# Mutating a nanobody against an Acidobacteriota N-acetyltransferase domain-containing protein

The target is an N-acetyltransferase domain-containing protein from Acidobacteriota: MSSMSAIAYRQACKSDIPAMARLRSLEWGEENYWRNRIDGYMDCKFHPQHGLKQRVVFVAVQTNFMVGFVAGHLTRRNDCDGELEWINVIPSRRGSGVALELLRRLAEWFAEHGARRICVDVDPANTAARRFYTKHGAGDLNRHWLVWDDISVVLAS

The starting nanobody, numbered sequentially rather than by an antibody scheme: EVQLVESGGGLVRAGGSLRLSCAASLRDSIFGFSYAGWFRQDPGKEREFVAAIRLRKGSTSYPDSVKGRFTISKDNARNAVYLQMNNLKPEDTAVYYCAVTDRHSFDRDYIDYWGQGTQVTVSS

All structures and binding outcomes here are computer predictions, not measurements.

## Tyr110→Asp

Tyr110→Asp, in CDR3, is a predicted gain over the starting design. The tyrosine lies against the target's Arg77, Asn78 and Trp145 and hydrogen-bonds to Asn78. Aspartate instead hydrogen-bonds to target His144 and Trp145, while binder Asp112 gains contact with target Pro48 and a backbone hydrogen bond with Gln49. A small acidic group may suit a spot so close to the positive Arg77. This mutant becomes the baseline.

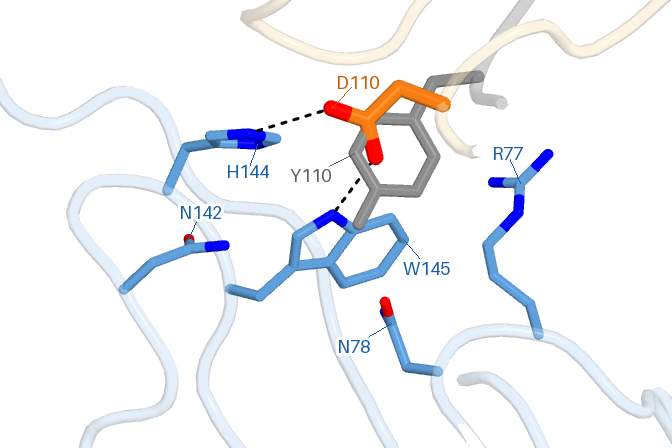
Tyr110→Asp, with the old side chain in gray, the new one in orange, and target residues including Arg77, His144 and Trp145 in blue. These views use one predicted model apiece and draw its polar contacts as dashes; only those that persist from model to model count as bonds in the text.

## Ser105→Gly

The calculation favors Ser105→Gly, also in CDR3. Serine rests against target His144, which glycine only grazes. Further along the loop, however, the backbones of binder Asp109 and Asp110 gain hydrogen bonds to target Arg77, and binder Tyr113 gains one to the backbone of target His47. Glycine's flexibility may let the loop settle more comfortably. The mutation joins the baseline.

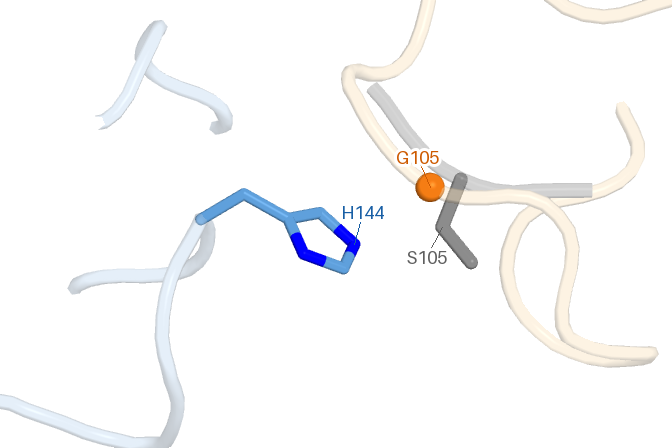
Ser105→Gly beside target His144.

## Arg103→Tyr

With Arg103→Tyr in CDR3, the modelled interaction gets much weaker. The arginine forms salt bridges with target Glu83 and Glu85 and lies against Arg77, Asp121 and Trp145. Tyrosine keeps these neighbors and even hydrogen-bonds to both glutamates, but neutral hydrogen bonds apparently cannot replace the charge pairing. Arg103 stays.

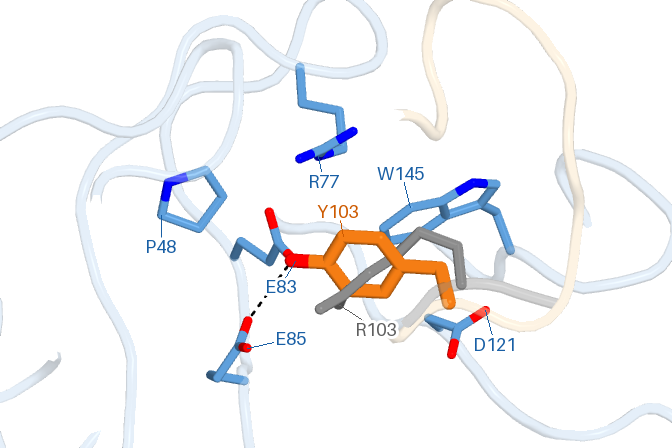
Arg103→Tyr among target Arg77, Glu83, Glu85, Asp121 and Trp145.

## Ser29→Ala

Ser29→Ala, in CDR1, leaves predicted binding about the same. Neither side chain makes lasting contact with the target, so the hydroxyl probably has little to contribute. The baseline keeps its serine.

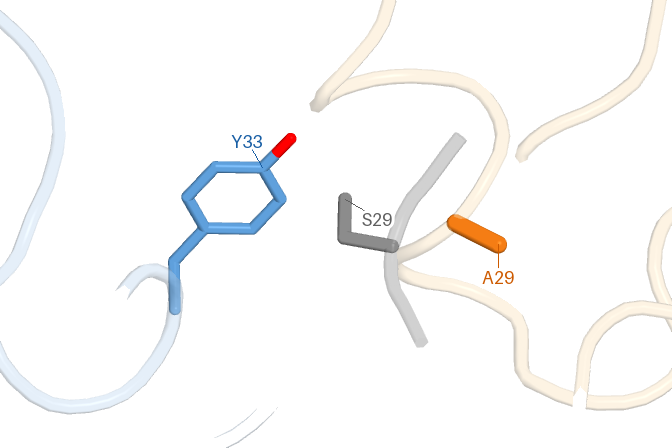
Ser29→Ala, shown with target Tyr33.

## Arg56→Lys

The calculation is indifferent to Arg56→Lys in CDR2. Arginine leans on target Trp28, whereas the shorter lysine hardly reaches it, which suggests that this contact is worth little. The mutation is not kept.

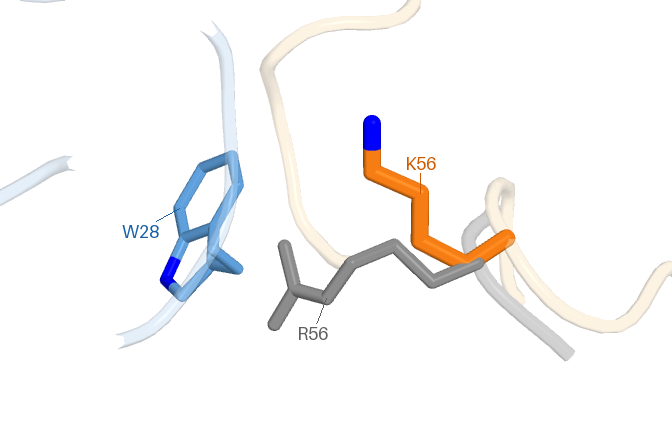
Arg56→Lys, shown with target Trp28.

## Phe33→Asp

Phe33→Asp, in the binder's CDR1, brings neither a predicted gain nor a loss. Phenylalanine has no stable contact with the target, while aspartate sits against target Trp28. A carboxylate may gain little from meeting an aromatic ring. The baseline is unchanged.

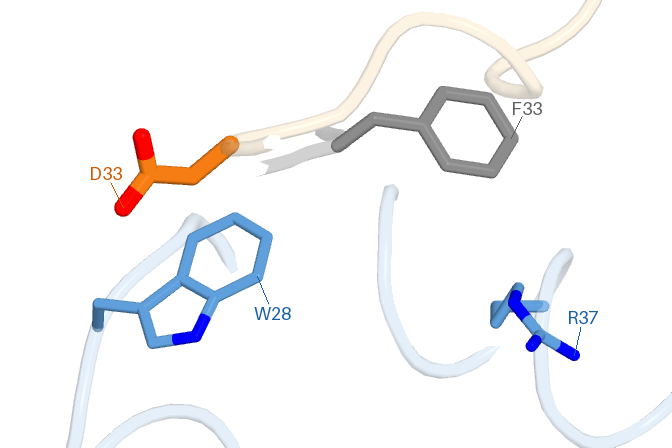
Phe33→Asp with target Trp28 and Arg37.

## Asp112→Tyr

The CDR3 mutant Asp112→Tyr is predicted to bind more weakly. In the baseline, the aspartate forms a salt bridge with target Arg77 and a backbone hydrogen bond with Gln49. Tyrosine keeps contact with target Pro48 but trades those bonds for hydrogen bonds to Arg37 and Glu85.

The binder's Asp110 and Tyr113 also lose their hydrogen bonds to target Arg77 and His47, respectively. The bulky, neutral ring seems to disturb more than it adds, and Asp112 stays.

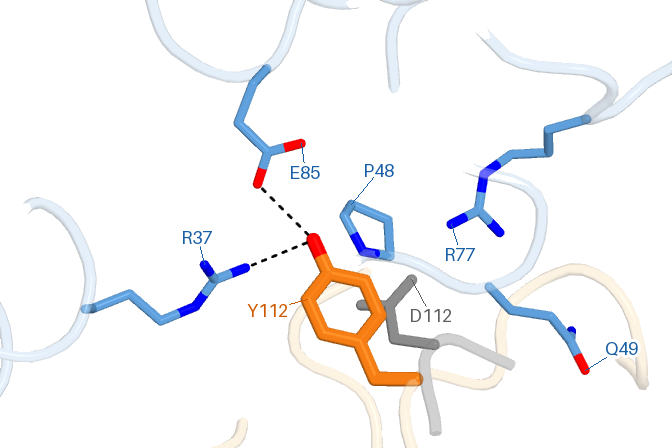
Asp112→Tyr with target Arg37, Pro48, Gln49, Arg77 and Glu85.

## Arg56→Met + Ile111→Asn

Arg56→Met + Ile111→Asn is a large predicted loss. Methionine gives up the contact with target Trp28. In CDR3, isoleucine only brushes target His50 and Arg77, and asparagine only brushes Gln49. The nanobody also shifts on the target. These light contacts do not explain so large a drop, and neither mutation can be blamed alone. Both are discarded.

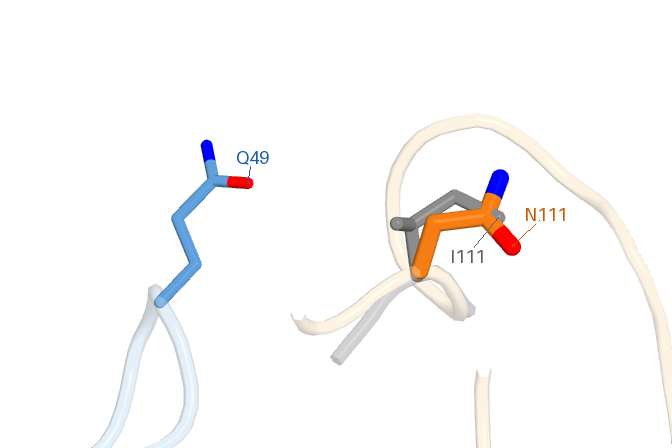
Ile111→Asn with target Gln49.

## Arg56→Pro

Arg56→Pro makes no appreciable difference to the modelled interaction. Proline loses the arginine's contact with target Trp28, which again looks dispensable. That casts suspicion on Ile111→Asn in the previous mutant, without isolating it. The baseline stays as it is.

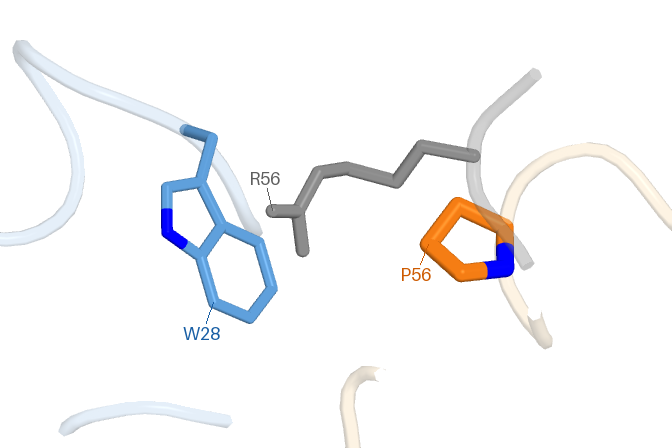
Arg56→Pro, shown with target Trp28.

## Arg103→Val

Arg103→Val is strongly disfavored by the calculation. Valine still touches target Asp121 and Trp145, but the salt bridges to Glu83 and Glu85 disappear and the nanobody moves. As with tyrosine, packing without a positive charge appears insufficient. The arginine is retained.

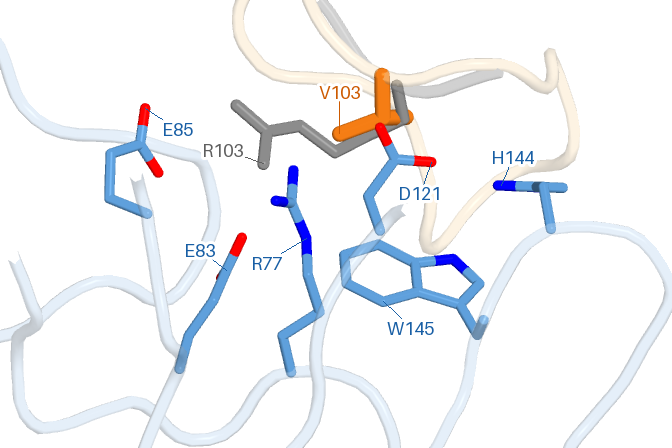
Arg103→Val with target Glu83, Glu85, Asp121 and Trp145.

## Ile111→Phe + Tyr113→Asn

Ile111→Phe + Tyr113→Asn gives a poorer predicted binder. Phenylalanine, like the isoleucine before it, only skims the target. Binder Tyr113 rests on target His47 and hydrogen-bonds to its backbone, whereas asparagine finds no steady partner. Between the mutated positions, Asp112 loses its backbone bond to target Gln49. This end of CDR3 seems to loosen, though either mutation could be responsible. Neither is kept.

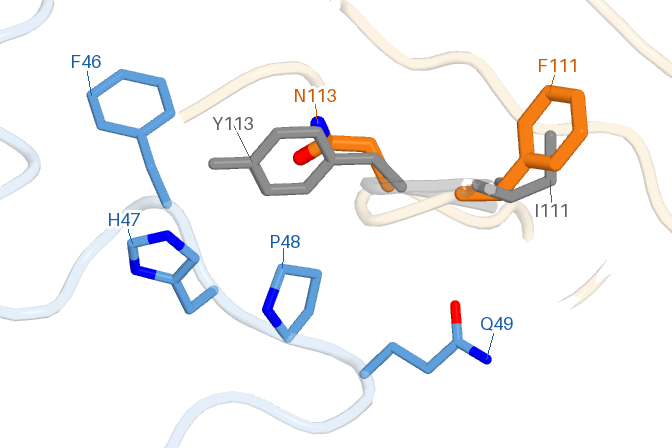
Ile111→Phe + Tyr113→Asn with target Phe46, His47, Pro48 and Gln49.

## Gly105→Tyr + Tyr113→Pro

The mutant Gly105→Tyr + Tyr113→Pro is predicted to bind far more weakly. The model cannot place it reliably, so there are no new contacts to compare with the old ones at target His144 and His47. A large ring in place of glycine could distort CDR3, as could a rigid proline, but this is conjecture. The baseline holds.

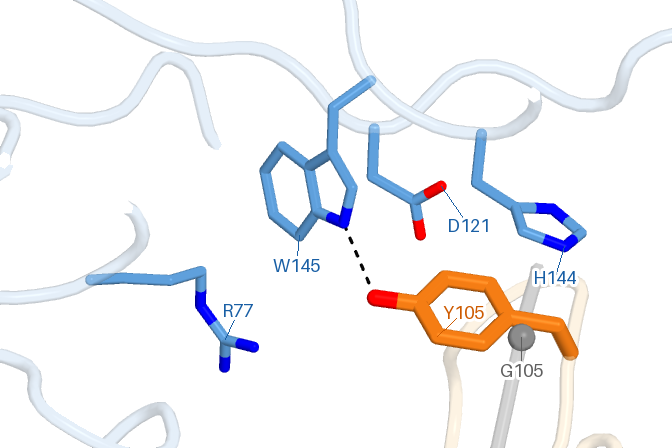
Gly105→Tyr with target Arg77, Asp121, His144 and Trp145.

## Asp110→Glu + Tyr113→Asp

Asp110→Glu + Tyr113→Asp makes the modelled interaction much weaker. Glutamate preserves the hydrogen bonds to target His144 and Trp145, but not the backbone bond to Arg77. The new Asp113 loses the tyrosine's hold on target His47, and binder Asp112 loses its contacts with target Pro48 and Gln49. The longer acid, the missing ring or both may be at fault. The pair is dropped.

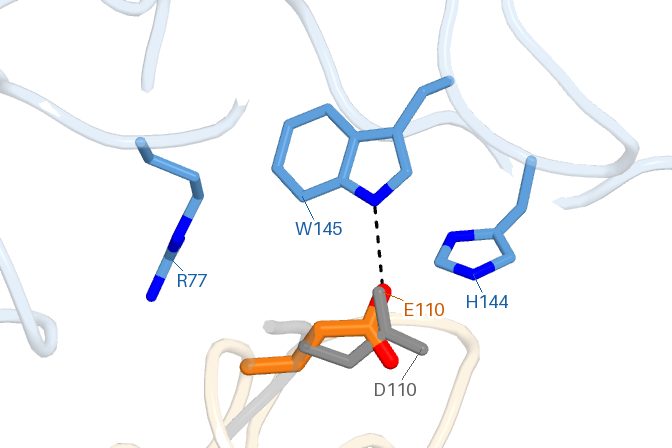
Asp110→Glu with target Arg77, His144 and Trp145.

## Gly32→Val + Asp102→Glu

With Gly32→Val + Asp102→Glu, the nanobody is predicted to bind more tightly. In CDR1, glycine's backbone hydrogen bond to target Tyr33 gives way to valine nestling against Trp28 and Tyr33. In CDR3, glutamate keeps aspartate's salt bridge to target Arg37 and adds a hydrogen bond to Tyr33, although it comes near the like-charged Glu85.

Covering aromatic surface and extending the acid's reach could both help, and their effects cannot be separated here. Both mutations enter the baseline.

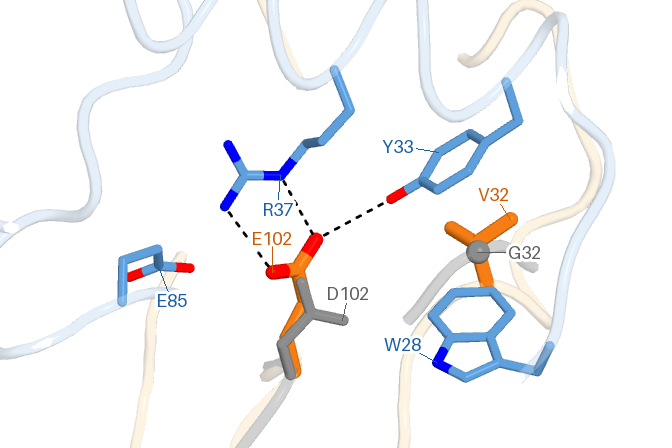
Gly32→Val + Asp102→Glu with target Trp28, Tyr33, Arg37 and Glu85.

## Arg103→Gly

Arg103→Gly produces a large predicted loss. Without a side chain, the position loses its salt bridges to target Glu83 and Glu85 and its packing against Arg77 and Trp145, leaving only a faint contact with Asp121. Relief from the nearby positive charges of target Arg37 and Arg77 apparently falls well short of compensating. Arg103 remains.

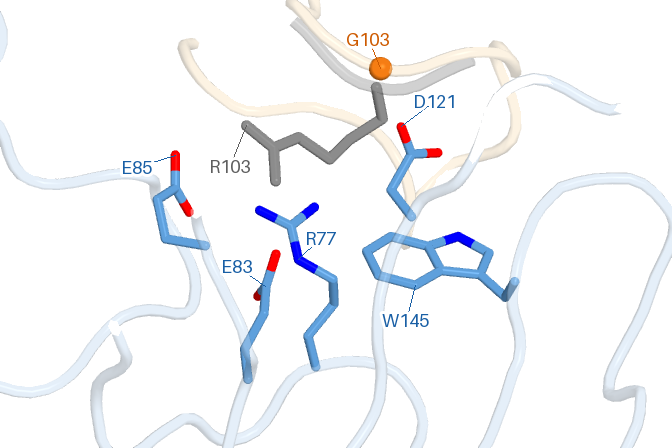
Arg103→Gly with target Arg77, Glu83, Glu85, Asp121 and Trp145.

## What this target wants from a binder

The best design carries Gly32→Val + Asp102→Glu + Ser105→Gly + Tyr110→Asp. It is a far better predicted binder than the starting nanobody, and its interface is modelled with confidence.

Its sequence: EVQLVESGGGLVRAGGSLRLSCAASLRDSIFVFSYAGWFRQDPGKEREFVAAIRLRKGSTSYPDSVKGRFTISKDNARNAVYLQMNNLKPEDTAVYYCAVTERHGFDRDDIDYWGQGTQVTVSS

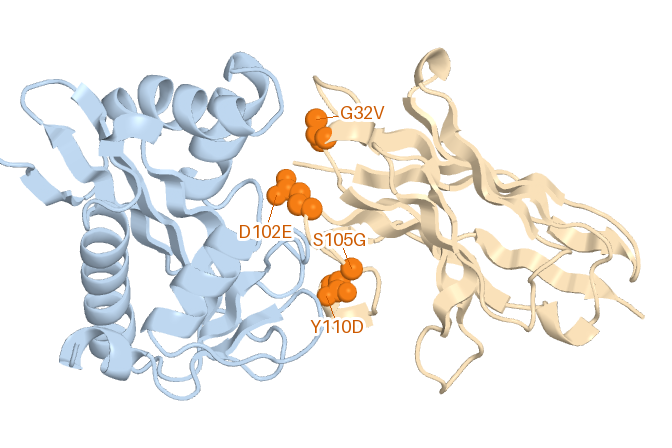
The final complex, with the target in pale blue, the binder in pale orange and the side chains that differ from the start as orange spheres.

The predictions favor an interface carried by CDR3. The clearest preference is for arginine at binder position 103, pairing with target Glu83 and Glu85. Beside it, binder His104 hydrogen-bonds to target Asp121 and the backbone of Asp123, although no mutant tests its importance.

Further along the binder's loop, the calculation prefers glycine at 105, a small acid at 110 facing target His144 and Trp145, and aspartate at 112 pairing with target Arg77. It also favors a compact hydrophobic valine at 32 together with glutamate at 102, which engage target Trp28, Tyr33 and Arg37. Binder positions 29, 33 and 56 tolerate the substitutions tried singly.

The predictions argue against removing the positive charge at binder position 103 or putting a bulky ring at 112. They also suggest keeping Ile111 and Tyr113: every mutant that alters them is a predicted loss, although each of those carries two mutations.